Changing a minibinder against a Mesorhizobium NUDIX hydrolase

The target was a NUDIX hydrolase from an unclassified Mesorhizobium, possibly just one domain of it. Its site was a surface of strands and loops combining hydrophobic side chains, exposed backbone and an acidic patch.

Target sequence: MFAIEAYAAERQRFIKNDKGGLDCPWEPCRVIGVTKDEDGELVFIVETQHGRDRMLETETYVRRA

Starting minibinder, 92 residues: SLSRLERQRIRALIVIDFIREQAEKQGQDSPEYKKALADAEAAAKSGDAATIWKKMKAFNEAAGVHIDLPKSDPEEFGFFLKSLAKYILRNQ

Predicted starting complex, target first:
């Protein structure tokens, strides 16, 4: 894992729609690092906030806010 | 062990199967759909990233199930595809 200077970003969510497909809205997050997944590919470490809870997740697809 | 392109092809097949399943549940069986499906499957088996992008975009449109795909380029599509395949596998 490589910690970096954190920056505001967005990640995609996948939400089932009423037409059998997926809406893919962009949700705010904060990129705080980079790591390698089990396949050796680089992924972003993102922080999200839900009330008081901070969660860390890996994302492959982010954009700057 | 697998190359980046081989991983992308596998992810493409996962997403194609998801779209096919949703479309056929809704009764989609038009000749245009069937051709687009066959083309997308062929691209996912042996195509390069640009071909996978083009054929999956056409398949998504022909399927009529309304998945928001990236509009930009094959590289952005590769990142999106990894994220979407992960979602599909986790939510089956």
């Amino acid at each position: 894992m490589f910690a970096i200077e954190a920056y505001a970003a967005e990640r995609q969510r996948f939400i089932k729609n009423d037409k059998g497909g997926l809406d893919c809205p962009w949700e705010p997050c904060r990129v705080i690092g980079v790591t390698k997944d089990e396949d050796g590919e680089l992924v972003f470490i993102v922080e999200t906030q839900h009330g008081r809870d901070r969660m860390l997740e890996t994302e492959t697809y982010v954009r700057r806010a | 062990s697998l190359s980046r392109l081989e991983r992308q092809r596998i992810r493409a097949l996962i997403v194609i199967d998801f779209i096919r399943e949703q479309a056929e549940k809704q009764g989609q069986d038009s000749p245009e759909y069937k051709k687009a499906l066959a083309d997308a499957e062929a691209a996912a088996k042996s195509g390069d990233a640009a071909t996978i992008w083009k054929k999956m975009k056409a398949f998504n449109e022909a399927a009529g199930v309304h998945i928001d795909l990236p509009k930009s380029d094959p590289e952005e599509f590769g990142f999106f595809l990894k994220s979407l395949a992960k979602y599909i596998l986790r939510n089956q």

Every structure and outcome described here was predicted by computer, and none was measured.

In the starting model, the binder's fourth helix lay across target Phe14, Thr60 and Tyr61. A binder loop, Val65 to Asp68, ran along the backbone of target Gly21 and Leu22, while binder Arg7, Arg11 and Lys82 faced the acidic patch of Asp37, Asp39 and Glu41. Each round made several changes to the parent, the best binder so far, so each outcome belongs to the whole set.

Round 1. His66Gln/Pro70Gln/Glu76Gln ranked about level with the parent and was not kept. In the binder loop, Gln66 retained the backbone hydrogen bond with target Leu22 but lost Asn17 and Lys19. Gln76 still rested on target Tyr61 without hydrogen bonding to it, and position 70 made no lasting contact. Binder Arg11 also lost its salt bridge to target Glu41, so some polar contacts appeared dispensable.

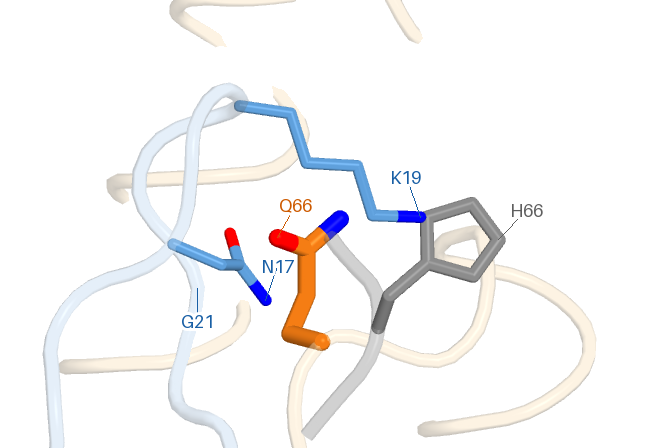
His66Gln beside target Asn17, Lys19 and Gly21, with the old side chain gray, the new one orange and target residues blue. Only one of the repeated predictions is pictured each time, with dashes for its possible hydrogen bonds; the discussion ignores those that don't recur across predictions.

Round 2. Gln26Asn/Asp68Gly/Lys82Met was predicted to bind worse, and the variant could not be placed reliably on the target. In the parent, Gln26 had hydrogen bonded to the backbone of target Lys19, Asp68 to that of Leu22 and Cys24, and Lys82 had paired with Asp37 and Glu41. A shorter reach, a looser loop and a missing positive charge could each have contributed.

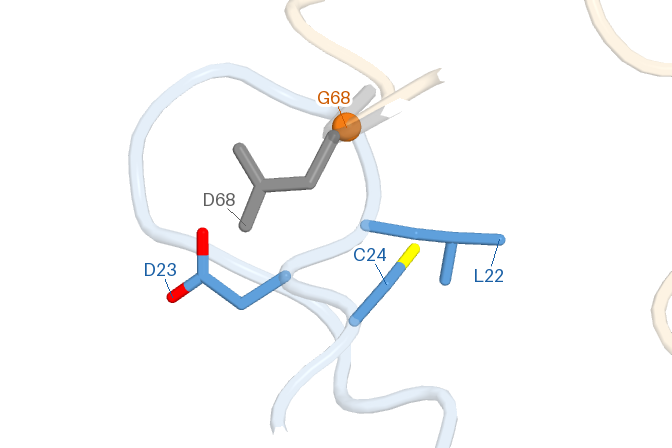
Asp68Gly with target Leu22, Asp23 and Cys24.

Round 3. Ile67Gly/Phe79Leu/Lys86Gln left the ranking essentially unchanged, and the parent stayed. Gly67 gave up isoleucine's packing against target Gly21 and Leu22, Gln86 lost a hydrogen bond to the backbone of target Thr58, and Leu79 took over the contact with target Tyr61. The contacts did not explain why the losses cost so little.

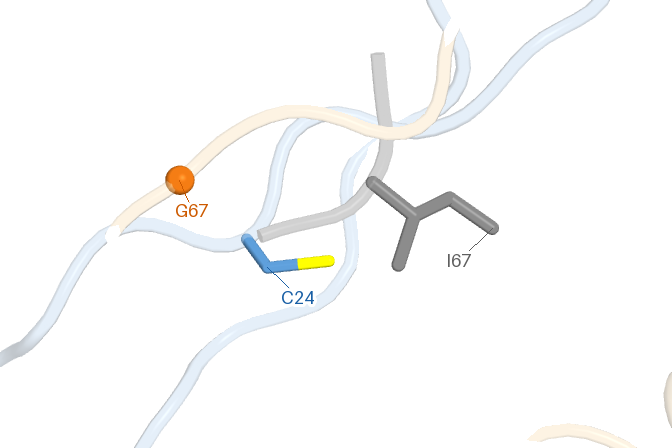
Ile67Gly near target Cys24, with the old binder superimposed on the new pose.

Round 4. Ile10Lys/Lys57Leu/His66Ser ranked far better and became the parent. Positions 10 and 57 had no stable target contact before or after, and Ser66 preserved histidine's contacts with target Asn17, Lys19 and Leu22. Elsewhere, binder Ser83 gained a hydrogen bond to target Thr60, while binder Asp68 lost its hydrogen bonds to the target backbone but no longer sat near Asp23. Relief of that repulsion between acids may have helped, though no single change could be credited.

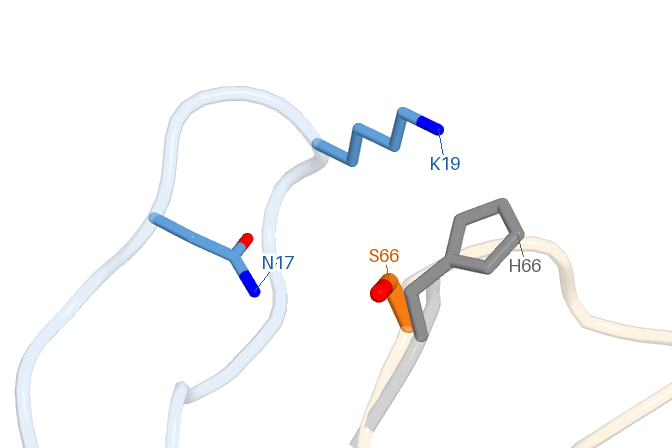
His66Ser with target Asn17 and Lys19.

Round 5. Arg7Tyr/Phe80Val/Ser83His was predicted to diminish binding sharply, and no dependable complex emerged. Arg7 had formed a salt bridge with target Glu41, Phe80 had nestled against Gln12, Phe14 and Cys24, and Ser83 had met Phe14 and Thr60. Besides removing a charge, the set plausibly left a hollow at position 80 and crowded position 83.

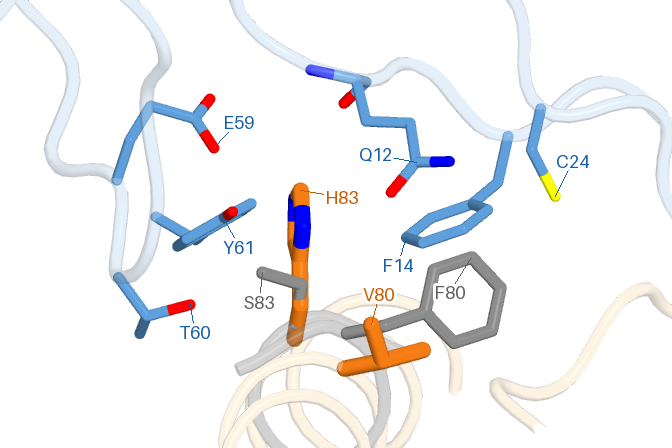
Ser83His and Phe80Val with target Gln12, Phe14, Cys24 and Thr60.

Round 6. Val65Ser/Ser66Gln/Ser83Leu ranked far worse, with the binder's placement left uncertain. In the parent, Val65 and Ser66 had paired backbone to backbone with target Gly21 and Leu22. Because Gln66 had been tolerated in round 1, suspicion fell more on the loss of valine or on leucine's bulk beside target Phe14.

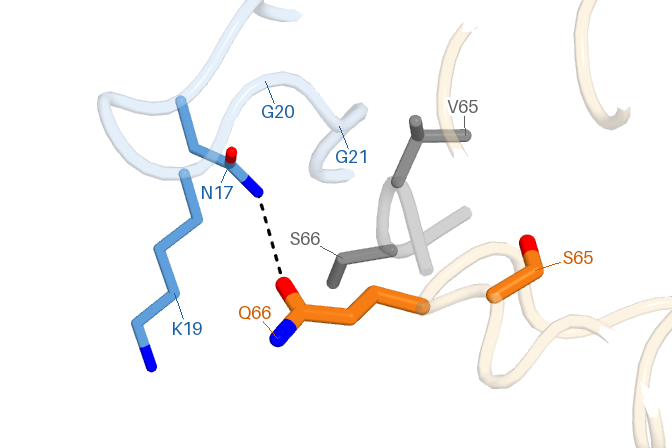
Ser66Gln and Val65Ser with target Asn17, Lys19, Gly20 and Gly21.

Round 7. With Arg11Met/Ser66Val/Lys82Glu, the design was predicted to bind worse. Met11 lost the salt bridge to target Glu41, and Glu82 put a negative charge near target Asp37, where lysine had bridged both acids. Val66 held only the backbone bond to target Leu22. The poorer charge match to the acidic patch was a likely cause.

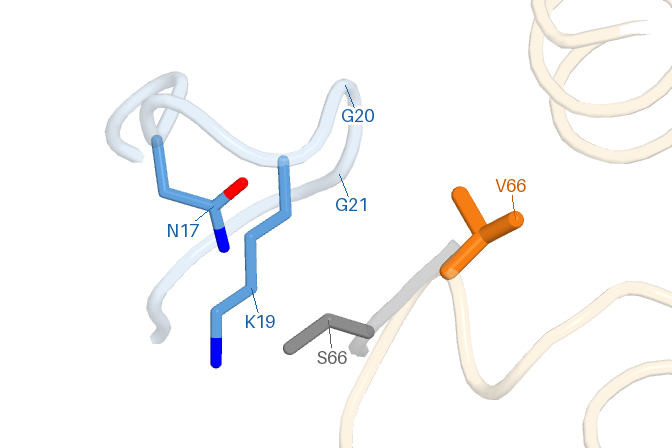
Ser66Val with target Asn17, Lys19, Gly20 and Gly21.

Round 8. Ser66Trp/Phe79Ile/Tyr87Ile ranked worse. Trp66 lay against target Lys19 and Gly20 but lost the bond to Asn17, and binder Gln22, Gln26 and Ile67 lost contacts nearby, suggesting that the large ring disturbed its neighbors. Ile79 touched target Thr60 as well as Tyr61. Ile87 reached only target Phe14, whereas the longer tyrosine had also covered Leu22.

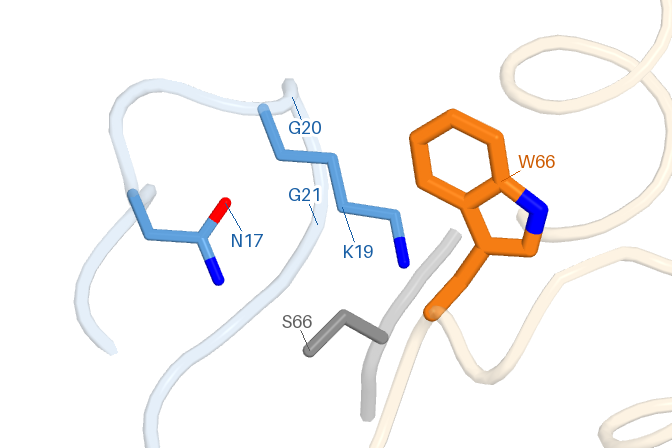
Ser66Trp with target Asn17, Lys19, Gly20 and Gly21.

Round 9. Glu76Pro/Phe79Trp/Tyr87Trp was predicted to bind far worse and gave no trustworthy arrangement of the two proteins. All three positions lay in the fourth helix, where Glu76 and Phe79 had leaned on target Tyr61, and Tyr87 on Phe14 and Leu22. Proline may have distorted the helix, or the tryptophans may have been too large to fit.

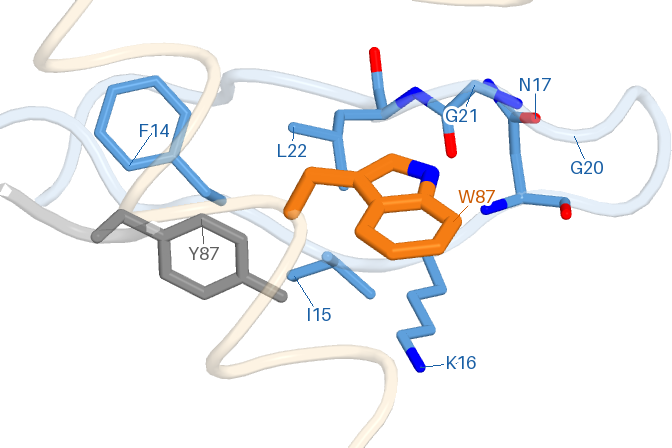
Tyr87Trp, overlaid on the parent's pose, with target residues including Phe14, Lys16 and Leu22.

Round 10. Val65Gln/Ser66Ile/Leu84His ranked much worse, and the model did not settle on a convincing binding mode. Leu84 had packed against target Phe14, a greasy contact probably ill suited to the more polar histidine. The other two changes may also have upset the loop's pairing with target Gly21 and Leu22.

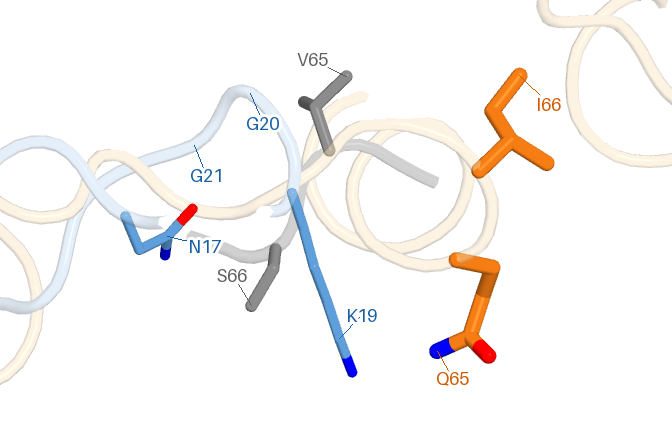
Ser66Ile and Val65Gln, overlaid on the parent's pose, with target Asn17, Lys19, Gly20 and Gly21.

Round 11. Glu76Leu/Phe79Met/Phe80Ile was predicted to diminish binding. Leu76 and Met79 both stayed against target Tyr61, but Ile80 only grazed Gln12, where phenylalanine had spanned Gln12, Phe14 and Cys24. Losing that broad ring seemed the likeliest cause, and a new salt bridge from binder Arg11 to target Asp39 did not make up the difference.

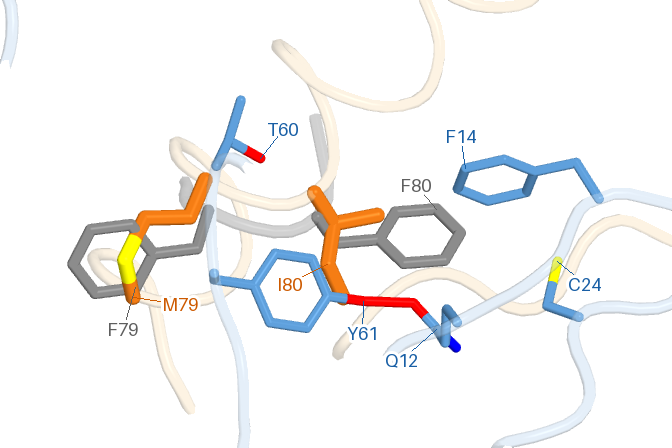
Phe80Ile and Phe79Met with target Gln12, Phe14, Cys24, Thr60 and Tyr61.

Round 12. Gln8Glu/Ser46Gly/Phe79Lys was predicted to boost binding, and all three changes were carried forward. Positions 8 and 46 made no persistent target contact. Lys79 packed against target Tyr61 as phenylalanine had, a role open to lysine because its long hydrocarbon stem can lie along a ring. Binder Phe80 now reached target Tyr61 too, which may have helped, while binder Ser83 lost its hydrogen bond to Thr60.

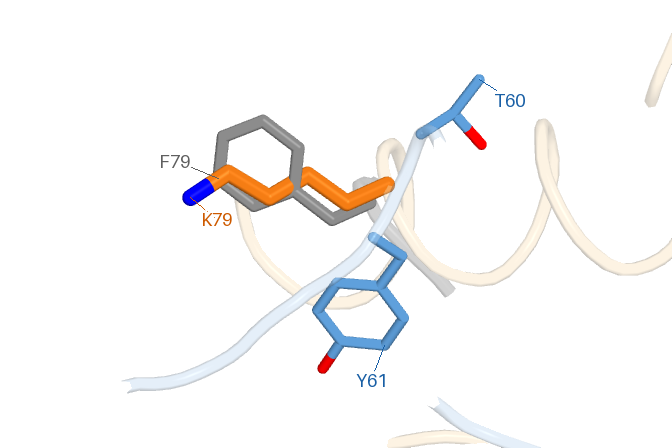
Phe79Lys with target Thr60 and Tyr61.

Round 13. Arg7Lys/Gln22Ser/Glu76Met ranked worse than the new parent. Lys7 formed its salt bridge with target Asp39 instead of Glu41, and Ser22 exchanged packing on target Gly20 for a hydrogen bond to its backbone. Met76 touched target Tyr61 but lacked glutamate's hydrogen bond. Keeping the charge at position 7 had not preserved arginine's contacts, which may have been part of the cost.

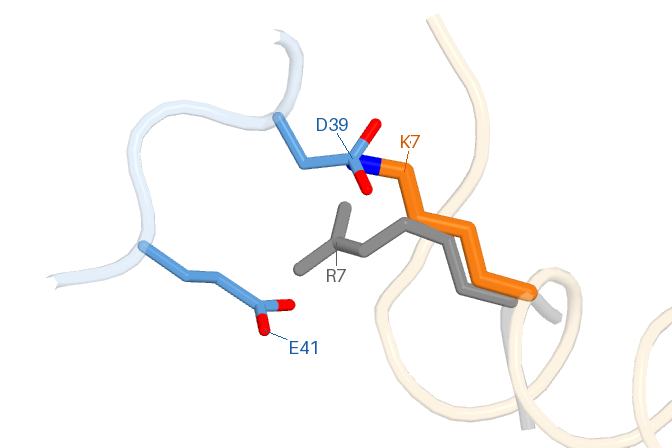
Arg7Lys with target Asp39 and Glu41.

Round 14. Phe80Val/Lys86Tyr/Tyr87Arg was predicted to bind much worse. Val80 kept target Tyr61 but lost Gln12, Phe14 and Cys24. Arg87 gained a salt bridge to target Glu59, yet left Leu22 and approached the target's own positively charged Arg11. Tyr86 hydrogen bonded to target Thr58, and binder Lys82 parted from target Asp37. New polar contacts apparently could not replace the lost aromatic packing.

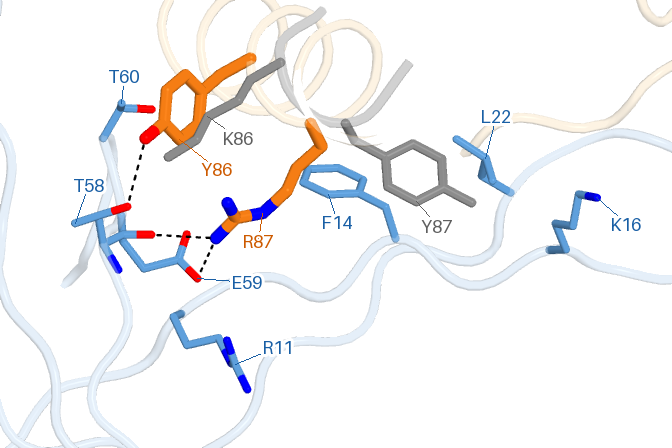
Tyr87Arg and Lys86Tyr with target Arg11, Phe14, Leu22, Thr58 and Glu59.

Round 15. Ile16Val/Ala50Leu/Gly78Met ranked better and took over as parent. None of these positions, in the first, third and fourth helices, touched the target consistently, and the only gain was packing of binder Glu76 against target Tyr61. The contacts explained little. Methionine favors a helix more than glycine does, so a steadier fourth helix was one possibility.

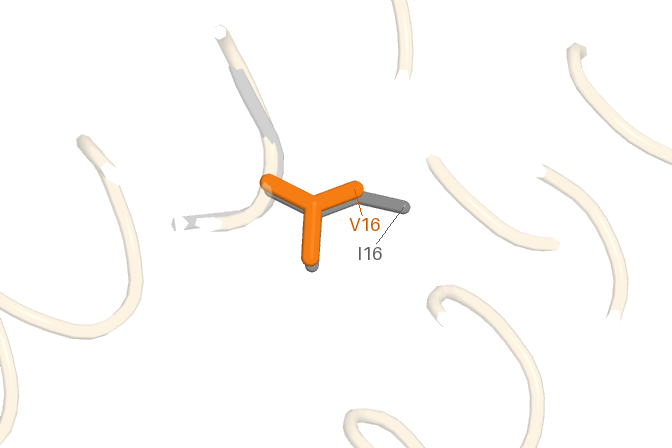
Ile16Val, with no target residue near enough to be drawn.

Round 16. Val65Tyr/Lys79Gly/Ser83Leu was predicted to diminish binding greatly. Tyr65 lost valine's contact with target Gly20, and its loop neighbors let go of Asn17, Lys19 and Gly21. Gly79 traded packing on target Tyr61 for a backbone hydrogen bond to Thr60, while Leu83 still met Phe14. A displaced loop, a more flexible helix or crowding at position 83 might have been responsible.

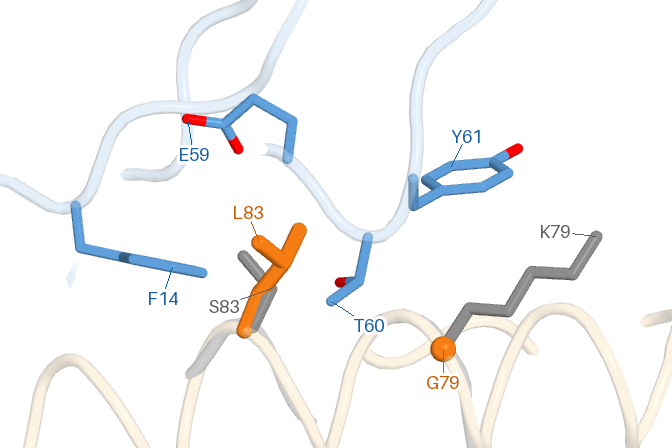
Ser83Leu and Lys79Gly with target Phe14, Glu59, Thr60 and Tyr61.

Round 17. Glu76Tyr/Lys79Met/Tyr87His ranked on a par with the parent, which was retained. Tyr76 packed against target Tyr61 and hydrogen bonded to Gln12, and Met79 covered Thr60 and Tyr61. His87 kept target Phe14 but not Leu22, and binder Phe80 slipped off Tyr61. Gains and losses seemed to cancel.

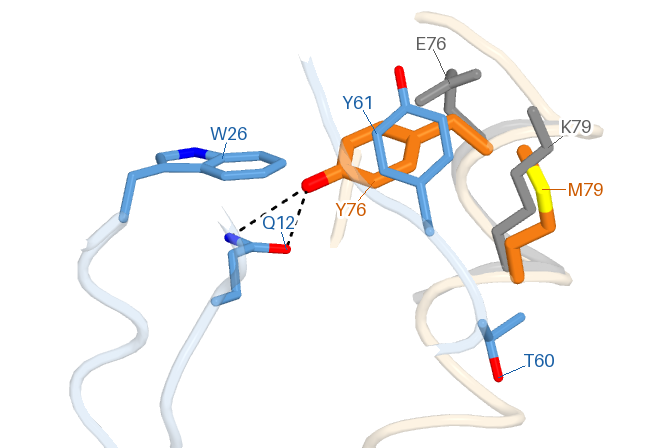
Glu76Tyr and Lys79Met with target Gln12, Trp26, Thr60 and Tyr61.

Round 18. Arg7Ile/Phe18Leu/Glu76Asp ranked far worse. Ile7 still touched target Asp39 but could not form the salt bridge with Glu41, Leu18 scarcely reached target Leu22, and Asp76 lay against target Tyr61 without a hydrogen bond. Each side chain was shorter than before, so the set probably loosened three parts of the interface at once.

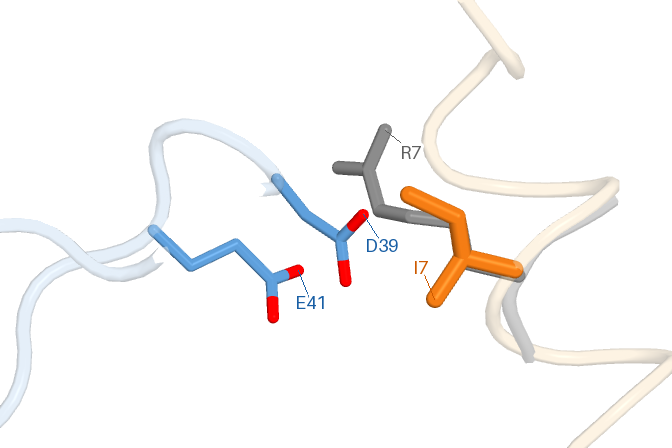
Arg7Ile with target Asp39 and Glu41.

The best design came from round 15. It carried Ile10Lys/Lys57Leu/His66Ser, Gln8Glu/Ser46Gly/Phe79Lys and Ile16Val/Ala50Leu/Gly78Met, ranked far better than the start, and had a confidently predicted interface.

Final sequence: SLSRLERERKRALIVVDFIREQAEKQGQDSPEYKKALADAEAAAKGGDALTIWKKMLAFNEAAGVSIDLPKSDPEEFMKFLKSLAKYILRNQ

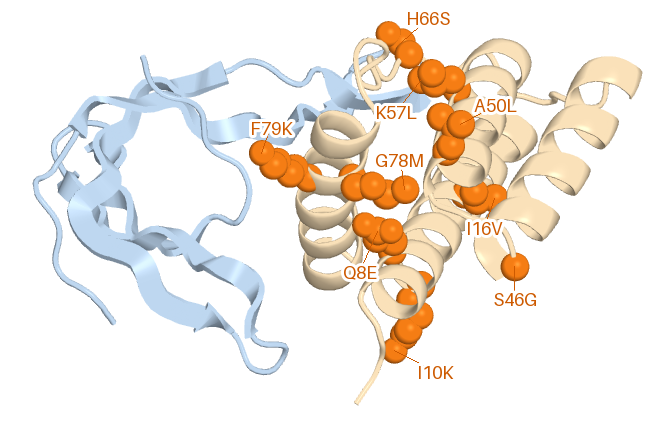
The final complex, with the target pale blue, the binder pale orange and side chains that differ from the start as orange spheres.

The predictions favored a binder whose fourth helix covered target Phe14 with an aromatic Phe80, a small Ser83, a hydrophobic Leu84 and a moderately sized ring at 87, either tyrosine or, in one set, histidine. Binder Phe18 and Tyr87 extended that cover to target Leu22. They also favored positive side chains, Arg7, Arg11 and Lys82, opposite the target's acidic patch, and a loop with Val65 and a compact Ser66 whose backbone could bond to target Asn17 and Leu22.

Binder positions 76 and 79, beside target Tyr61, accepted more variety, with glutamate and lysine in the best design. Every improving set included changes without direct target contact, so such positions deserve attention too. The predictions argued against shrinking Phe80, enlarging Ser83, or replacing Arg7, Val65 or Lys82: every set that did so ranked worse, although none of those changes was tested alone.